# Side-chain replacements in an antibody Fv designed against Sigma70_r4_2

The target is RNA polymerase Sigma70_r4_2 from Tuwongella immobilis.

Target sequence: MEESEWARLLKPLTPHQRKILSLRYRIGLSEKEVAIMLGLSESTIGTTCAHCIRELRSLFSHTNTRLAAAS

Starting Fv, numbered sequentially along each chain: VH: QVQLVESGGGVVQPGRSLRLSCAASGFTISSYNMHWVRQTTGKGLEWVAIIYSREGLKYYADSVKGRLTISRDNSKNTLYLQMNSLRVEDTALYYCARQDLTYGDDDYSLLIWGQGTMVTVSS VL: DIQMTQSPSTLSASVGDRVTITCRASQSVFDDLAWYQQKPGKAPNLLIYKASTLQSGVPSRFSGSGSGTEFTLTISSLQPDDFATYYCQQSFLLLTFGQGTRVEIK

Structure prediction before any mutation:
């Protein structure tokens, strides 16, 4: 995925959250590696990723539903 | 009080090996992320490697992967760079540097530097 | 690898001039950017971290700005002590330095 497309998808998130997701999913580092790199616990990385994915899924689901209804 | 002193540089032929040392004083080396950075007049500063305080995780610049190895000996409070299969382009002044924890968990700014040790690789 | 490109490579300026050096990243590095000053025969000195935070002991004539892919180091009134080479460094993914900017005082 292109970096600009990635940045667009993550725009609703905080800069901190975007950094974590970028390292985890665009770069492909493990939760442990990201935790060590950022000086956080693995559970913090896992919880943050799960929260962010849930938030993005919710936002996209509402957007798609509204677009489908309008068309 | 806090000091880093590099040593072990010299003139070597291509294909040979060399081990650089970085003696730390005034702090415990295993408590910090430690780096090697090298410098030439042509390329300026080039980051080489990191060893994390946490679990000894290591990463390298692509230009040195598989040839250079960062390590530490906590009993001697010393950082090392093992340099194998040396090439002419490895000719540089090698610094060790300490990442400062007080800037936060995601700030990799390098505040404490040694004065460097020179490595010259020539036929 | 994230590439860092500084401009200009060399600049000449007079004491009292406002000097601006730019640094561009090949992808977003957020605010994970530092600036260093290096004088001949010395190790680099940290000037600015997190794009805009001035390191303790650094004169207030130095300032940093920017985020994402474009960053600027500014010296508001160049002093004789500011003759040096300046480097930017990203730390979002490992570390990469810019190629450096040599500031010459006329």
């Amino acid at each position: 995925m292109e970096e600009s497309e990635w940045a667009r998808l993550l725009k609703p998130l905080t800069p901190h959250q975007r950094k974590i997701l970028s390292l985890r999913y665009r770069i492909g580092l493990s939760e442990k590696e990201v935790a060590i790199m950022l000086g956080l616990s693995e559970s913090t990385i896992g919880t943050t990723c799960a929260h962010c994915i849930r938030e993005l899924r919710s936002l996209f689901s509402h957007t798609n539903t509204r677009l489908a209804a309008a068309s | 009080q806090v000091q880093l002193v590099e040593s072990g540089g010299g003139v070597v032929q291509p294909g040979r090996s060399l081990r650089l040392s970085c003696a730390a004083s005034g702090f415990t080396i295993s408590s910090y992320n430690m780096h090697w950075v090298r410098q030439t007049t042509g390329k300026g500063l080039e980051w080489v490697a990191i060893i994390y305080s946490r679990e000894g995780l290591k990463y390298y610049a692509d230009s040195v992967k598989g040839r250079l190895t960062i390590s530490r000996d906590n009993s001697k409070n010393t950082l090392y760079l093992q340099m194998n299969s040396l090439r002419v382009e490895d000719t540089a002044l090698y610094y060790c540097a300490r990442q400062d924890l007080t800037y936060g968990d995601d700030d990799y700014s390098l505040l404490i530097w040694g004065q460097g040790t020179m490595v010259t690789v020539s036929s | 690898d994230i590439q860092m490109t500084q401009s200009p490579s060399t600049l000449s300026a007079s004491v009292g001039d406002r000097v601006t050096i730019t640094c561009r990243a090949s992808q977003s590095v957020f605010d994970d950017l530092a600036w260093y000053q290096q004088k001949p025969g010395k190790a680099p000195n940290l000037l600015i971290y997190k794009a805009s935070t001035l390191q303790s002991g650094v004169p207030s004539r130095f300032s940093g700005s920017g985020s994402g892919t474009e960053f600027t180091l500014t010296i508001s009134s160049l002093q004789p002590d500011d003759f040096a080479t300046y480097y930017c460094q990203q730390s979002f993914l490992l570390l990469t330095f810019g190629q450096g900017t040599r500031v010459e005082i006329k």

All structures and outcomes here are computed predictions rather than measurements, and real binding may differ.

## Step 1. Heavy-chain R54E and L57I

The heavy-chain replacements R54E and L57I are predicted to be strongly deleterious. In the baseline, initially the starting Fv, heavy-chain R54 lies against target A35 and I36 and hydrogen-bonds to the target L40 backbone, while heavy-chain L57 also meets I36. Glutamate reverses the charge and cannot donate hydrogen bonds as arginine does. This may explain the loss, but the variant cannot be placed reliably on the target.

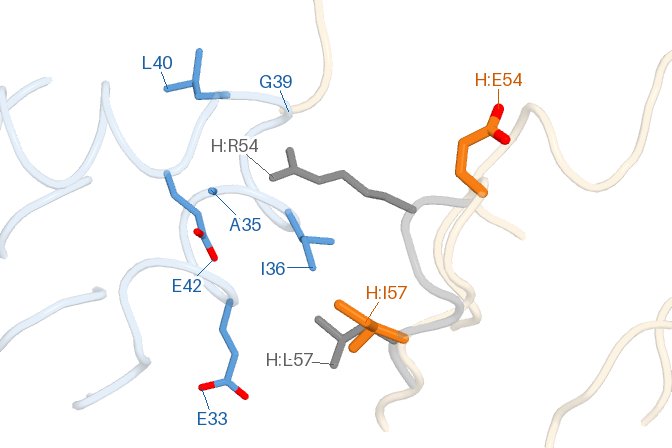
Heavy-chain R54E and L57I are overlaid on the baseline pose, with old side chains gray, new ones orange and target residues, including A35, I36 and L40, blue. The close-ups each come from a single predicted structure, whose polar contacts are dashed; a bond that most other predictions lack is treated as absent in the text.

## Step 2. Heavy-chain R54I and D106N

With heavy-chain R54I and D106N, the design ranks far lower, and its binding mode is uncertain. Isoleucine has no side-chain donor for the target L40 backbone, and asparagine lacks the charge that pairs heavy-chain D106 with target K19. Either loss could be responsible.

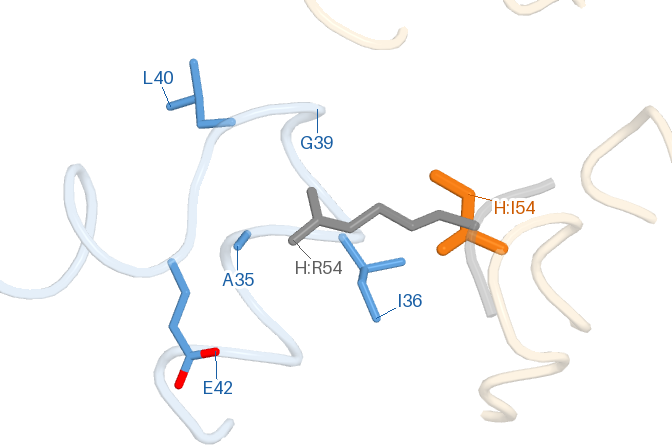
Heavy-chain R54I is shown with target A35, I36 and L40.

## Step 3. Heavy-chain R54H and E55Q

Heavy-chain R54H with E55Q ranks far below the baseline. No dependable complex emerges, but histidine is probably too short to reproduce the bond to the target L40 backbone. Neutral glutamine also cannot preserve the salt bridge between heavy-chain E55 and target K32.

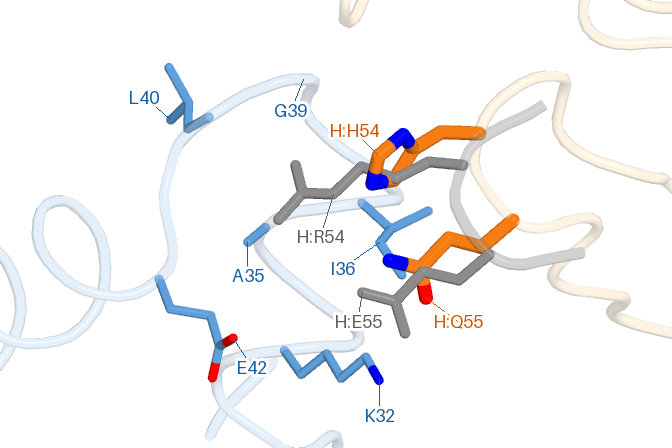
Heavy-chain R54H and E55Q appear near target K32, I36 and L40.

## Step 4. Heavy-chain Y52F, L57W and Y59L

Together, heavy-chain Y52F, L57W and Y59L are predicted to be deleterious. Heavy-chain F52 retains contact with target I36 and M37, and the larger W57 extends from I36 to target L29 and E33, hydrogen-bonding to the latter. However, heavy-chain L59 only grazes target L29, giving up the tyrosine's bond to E33 and its contact with M37. Light-chain F92 and L93 also lose target L23 and I27, respectively. These losses appear to outweigh the added contacts.

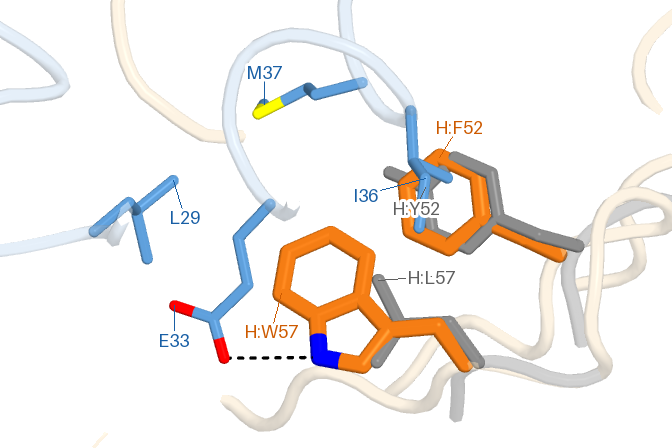
Heavy-chain Y52F and L57W are drawn with target L29, E33, I36 and M37.

## Step 5. Heavy-chain R54F; light-chain D32Y and L93K

Combining heavy-chain R54F with light-chain D32Y and L93K is predicted to be strongly deleterious. The complex is too uncertain to interpret, so any explanation rests on the old contacts. The replacements remove the donor to the target L40 backbone, take an acidic partner from target K19, and put a charge where leucine meets nonpolar target I27.

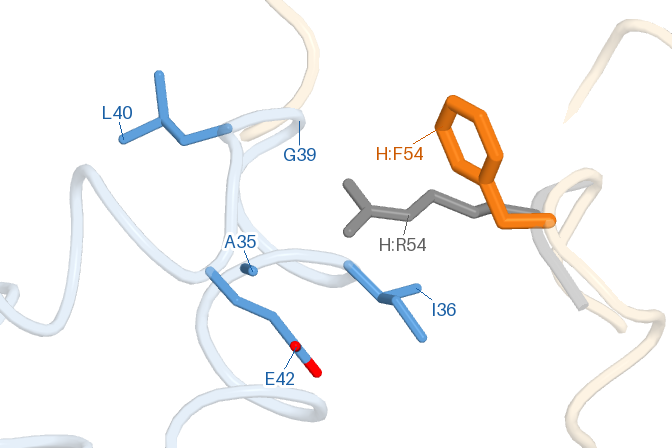
Heavy-chain R54F is overlaid on the baseline pose near target A35, I36 and L40.

## Step 6. Heavy-chain Y59H; light-chain F30L

The variant carrying heavy-chain Y59H and light-chain F30L ranks higher and becomes the baseline. Histidine keeps neither of the tyrosine's interactions with target E33 and M37, while leucine stays against target K19 but leaves R18. Elsewhere, the light-chain S28 backbone gains a hydrogen bond to target R26, light-chain F92 reaches R26, and light-chain D32 settles against K19. The smaller leucine may let the light chain seat more closely, although the two replacements are not tested separately.

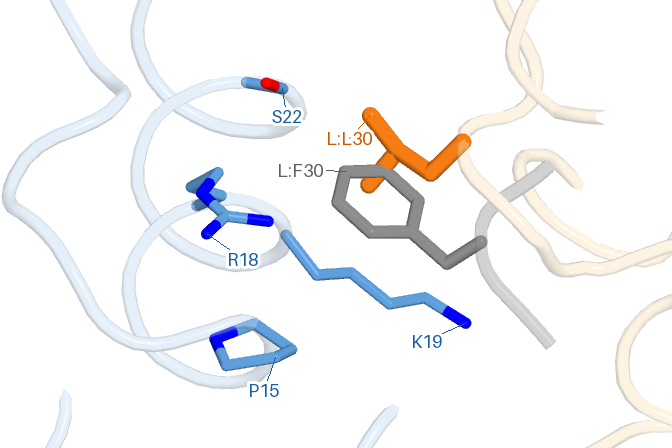
Light-chain F30L is shown with target P15, R18, K19 and S22.

## Step 7. Heavy-chain Y52I; light-chain S28W

Heavy-chain Y52I with light-chain S28W ranks far lower, and no reliable arrangement is found. Isoleucine removes the aromatic surface covering target I36 and M37. Tryptophan adds bulk where the light-chain backbone hydrogen-bonds to target E3 and R26, and may obstruct that close approach.

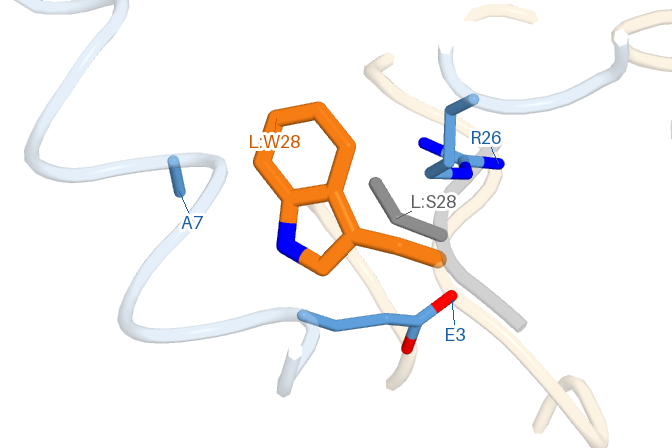
Light-chain S28W is superimposed on the baseline pose beside target E3, A7 and R26.

## Step 8. Heavy-chain Y52N and Y108R

Heavy-chain Y52N and Y108R are jointly predicted to be strongly deleterious, leaving the interface undefined. Small, polar asparagine is probably a poor cover for target I36 and M37. Arginine replaces a tyrosine that hydrogen-bonds to the target M37 backbone, and its charge may be unwelcome at a site already rich in basic residues.

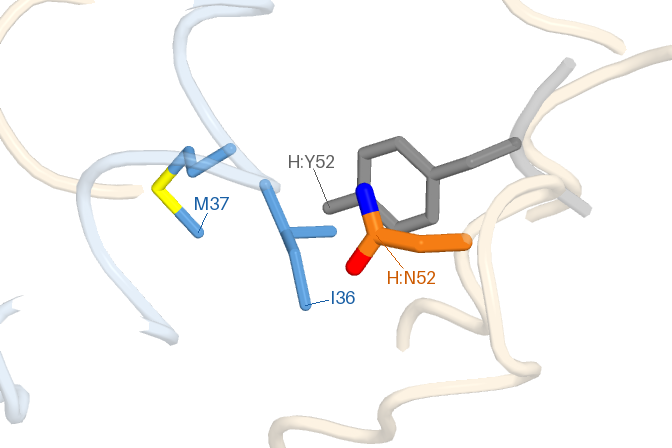
Heavy-chain Y52N appears beside target I36 and M37.

## Step 9. Heavy-chain Y52L and L57I; light-chain D32N

With heavy-chain Y52L and L57I and light-chain D32N, the design ranks far lower. Heavy-chain L52 only brushes target I36 and M37, although I57 keeps I36 and adds target E33. Light-chain N32 offers target K19 a hydrogen bond in place of a salt bridge.

The Fv shifts, breaking the bond from heavy-chain R54 to target L40 and those from light-chain Q27 and S28 to target R26. A salt bridge gained between heavy-chain D106 and target K19 apparently does not compensate.

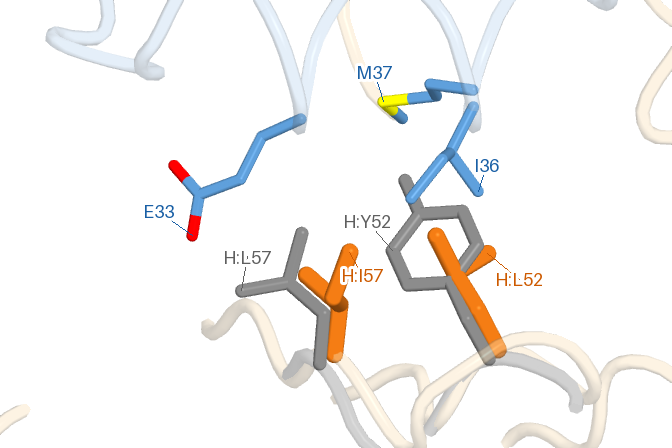
Heavy-chain Y52L and L57I are shown near target E33, I36 and M37, with the old binder overlaid on the new pose.

## Step 10. Heavy-chain E55W; light-chain D32Q and S91W

Heavy-chain E55W with light-chain D32Q and S91W is predicted to be strongly deleterious. Heavy-chain E55 only skims target K32 and I36 in this baseline, whereas its replacement rests on I36. Light-chain W91, like the serine before it, hardly reaches target K19, and light-chain Q32 trades the K19 salt bridge for a hydrogen bond. The Fv again moves and loses its bonds to target L40 and R26. The parallel with step 9 suggests that the charge of light-chain D32 helps position the Fv.

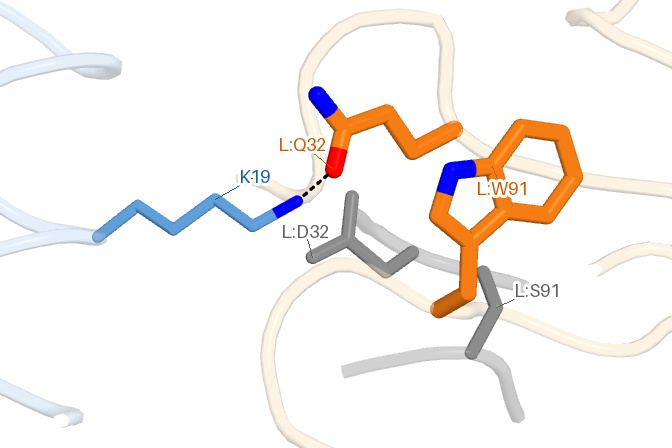
Light-chain D32Q and S91W are drawn with target K19.

## Step 11. Heavy-chain Y108L; light-chain D32W and F92E

The combination of heavy-chain Y108L with light-chain D32W and F92E ranks far lower and gives no trustworthy complex. In the baseline, light-chain F92 spans target K19, S22, L23, R26 and I27. Despite the basic residues, this patch probably suits a ring better than a carboxylate, because lysine and arginine have long nonpolar stems. The other replacements remove groups that bond to the target M37 backbone and pair with K19.

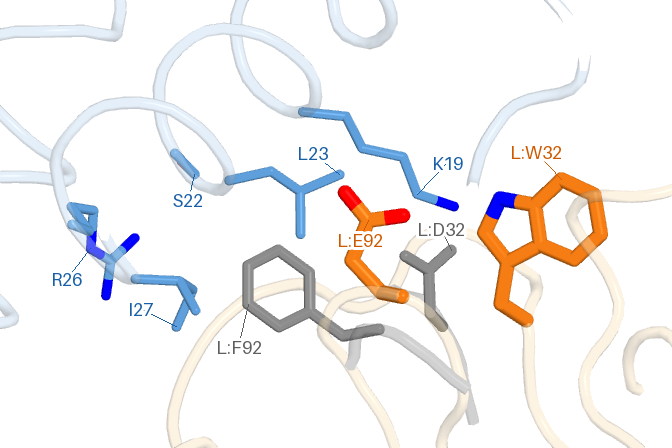
Light-chain F92E and D32W appear with target K19, S22, L23, R26 and I27.

## Step 12. Heavy-chain L110K; light-chain L93I

Heavy-chain L110K with light-chain L93I is predicted to be beneficial, and both enter the baseline. Light-chain position 93 stays hydrophobic but exchanges target I27 for M37. Neither residue at heavy-chain position 110 engages the target consistently. Heavy-chain Y103 gains contact with target H16 and L38, while heavy-chain Y108 loses its bond to the M37 backbone. A rearranged CDR-H3 loop may contribute, but the gain cannot be assigned to either replacement.

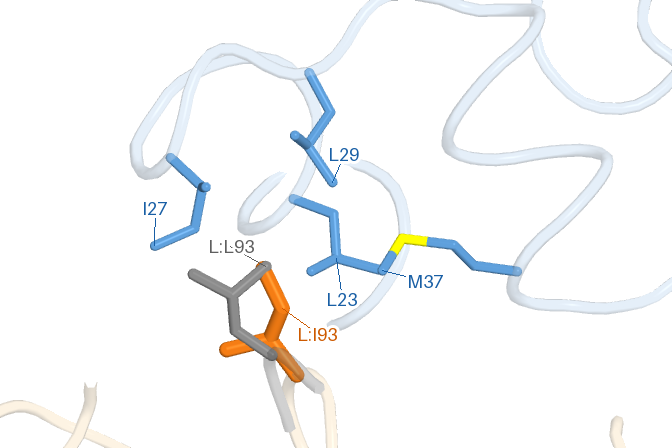
Light-chain L93I is shown among target L23, I27, L29 and M37.

## Step 13. Light-chain Q27E and S28Y

The design with light-chain Q27E and S28Y ranks far below the baseline. Glutamate might be expected to pair with target R26, yet it makes only glancing contact and loses the glutamine's hydrogen bond. Tyrosine lies against target E3 and A7, but the serine's backbone bonds to E3 and R26 disappear. Hydrogen-bond geometry thus seems to matter more here than complementary charge or added surface.

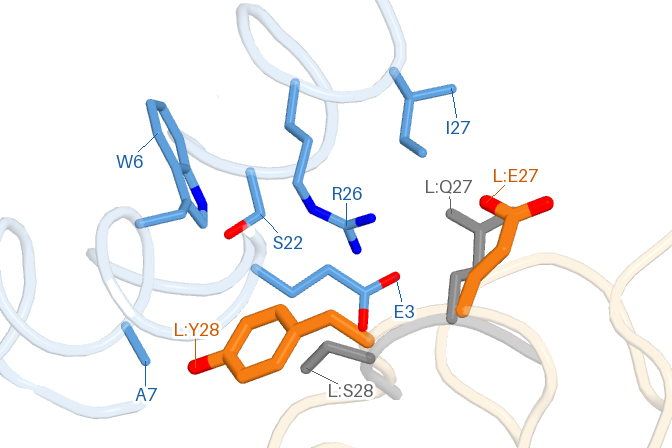
Light-chain Q27E and S28Y are drawn near target E3, A7, R26 and I27.

## Step 14. Heavy-chain G104A; light-chain K50R and S91G

Heavy-chain G104A with light-chain K50R and S91G is predicted to be neutral, so the baseline is unchanged. Alanine loses a marginal contact with target H16, while arginine meets target P15 more fully than lysine does. Light-chain G91 preserves the hydrogen bond to target K19, which uses the backbone and so does not require serine. Packing gains elsewhere may offset losses that include the salt bridge from heavy-chain E55 to target K32.

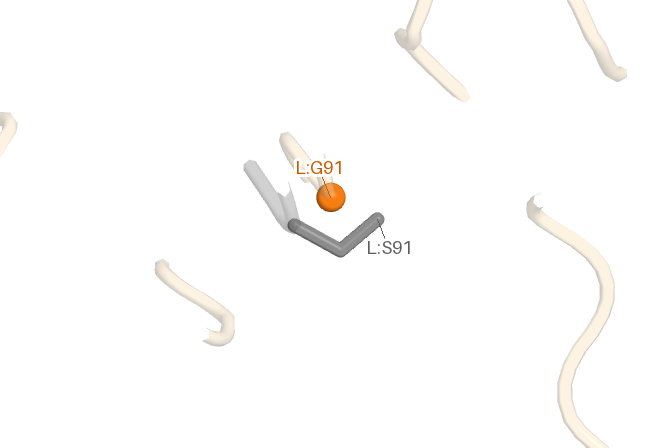
Light-chain S91G is shown with no target residue near enough to draw.

## Step 15. Heavy-chain E55I and Y103W; light-chain L30F

Heavy-chain E55I and Y103W, with the light-chain reversion L30F, are predicted to be strongly deleterious. Isoleucine cannot form the salt bridge to target K32, tryptophan may crowd target H16 and L38, and phenylalanine restores bulk beside target K19. Because the variant's placement is uncertain, the contacts cannot distinguish these possible causes.

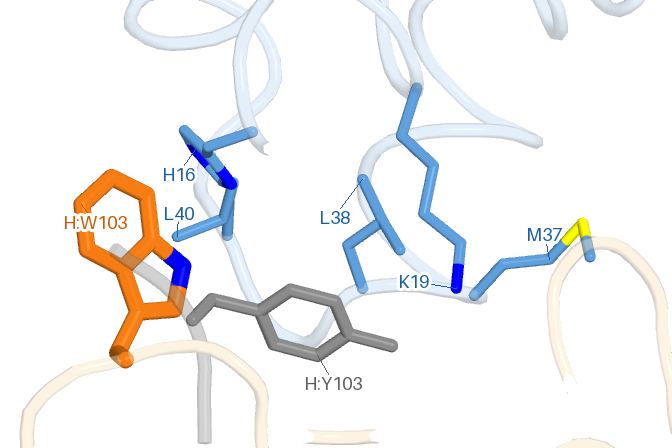
Heavy-chain Y103W appears near target H16, K19, M37 and L38.

## Step 16. Heavy-chain H59Y, L101Y and D107S

With heavy-chain H59Y, L101Y and D107S, the design ranks higher, and all three are carried forward. Unlike histidine, the restored heavy-chain Y59 hydrogen-bonds to target E33 and lies against M37, and light-chain I93 gains target L29. Heavy-chain Y101 and S107 make no persistent contact, whereas their predecessors graze target M37 and touch H16, respectively. Heavy-chain Y103 also leaves target H16 and L38. The restored tyrosine is a plausible source of the gain, although indirect effects of CDR-H3 cannot be excluded.

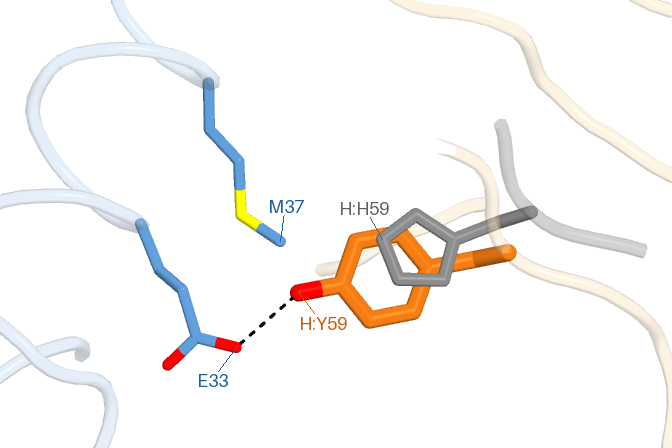
Heavy-chain H59Y is shown with target E33 and M37.

## Step 17. Light-chain F92L and I93V

Light-chain F92L with I93V ranks far lower. Leucine retains target K19 and L23 but loses S22, R26 and I27, while valine keeps target I27 but loses L23 and L29. The backbone bond from light-chain S91 to target K19 also disappears. Both side chains remain hydrophobic, which suggests that this patch requires sufficient size and the appropriate shape as well.

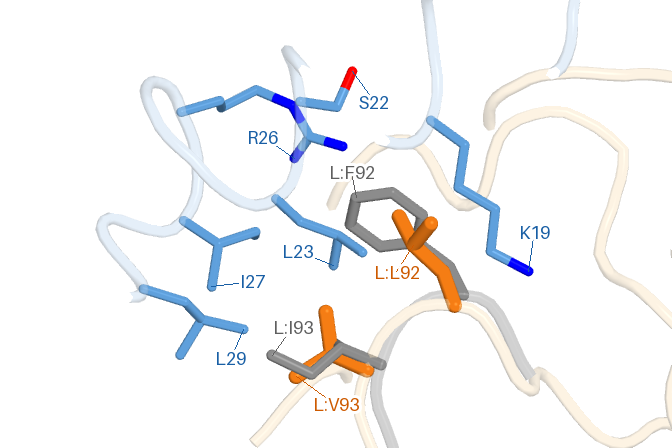
Light-chain F92L and I93V are drawn with target K19, S22, L23, R26, I27 and L29.

## Final design

The best design is that of step 16, which ranks far higher than the start. It carries heavy-chain L101Y, D107S and L110K and light-chain F30L and L93I, and its interface is predicted with confidence.

Final sequence: VH: QVQLVESGGGVVQPGRSLRLSCAASGFTISSYNMHWVRQTTGKGLEWVAIIYSREGLKYYADSVKGRLTISRDNSKNTLYLQMNSLRVEDTALYYCARQDYTYGDDSYSKLIWGQGTMVTVSS VL: DIQMTQSPSTLSASVGDRVTITCRASQSVLDDLAWYQQKPGKAPNLLIYKASTLQSGVPSRFSGSGSGTEFTLTISSLQPDDFATYYCQQSFILLTFGQGTRVEIK

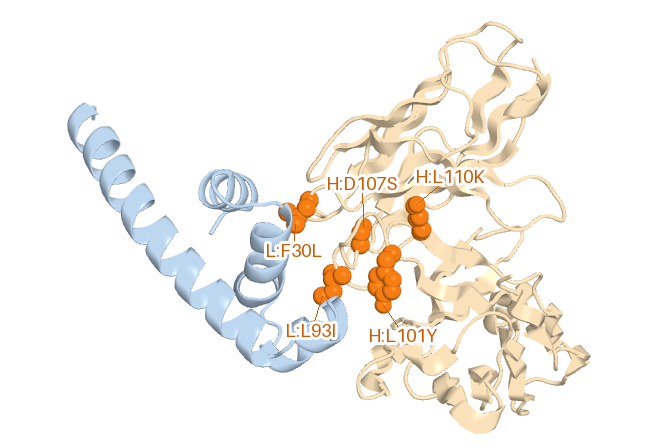
The whole final complex is shown with the target pale blue, the binder pale orange and side chains that differ from the start as orange spheres.

## What the predictions favor

Every step combines replacements, so preferences at individual positions are inferences. On the heavy chain, the predictions favor the original CDR-H2. An aromatic residue at position 52 covers target I36 and M37, with L57 alongside I36. Heavy-chain R54 supplies a long donor to the target L40 backbone, and E55 an acid for target K32. Heavy-chain Y59 offers a hydroxyl to target E33 and a ring to M37, although an improved intermediate lacks it. CDR-H3 tolerates several changes and contributes little direct contact in the final model.

On the light chain, the predictions favor surrounding target K19 with acidic D32, aliphatic L30 and the backbone of position 91. Neutral Q27 and small S28 support hydrogen bonds in the region of target E3 and R26. Aromatic F92 and branched I93 together cover target L23, I27 and L29.

The predictions disfavor combinations that replace heavy-chain R54 or E55, remove the ring at heavy-chain position 52, neutralize light-chain D32, put a bulky residue at light-chain position 28, or make light-chain positions 92 and 93 smaller or charged.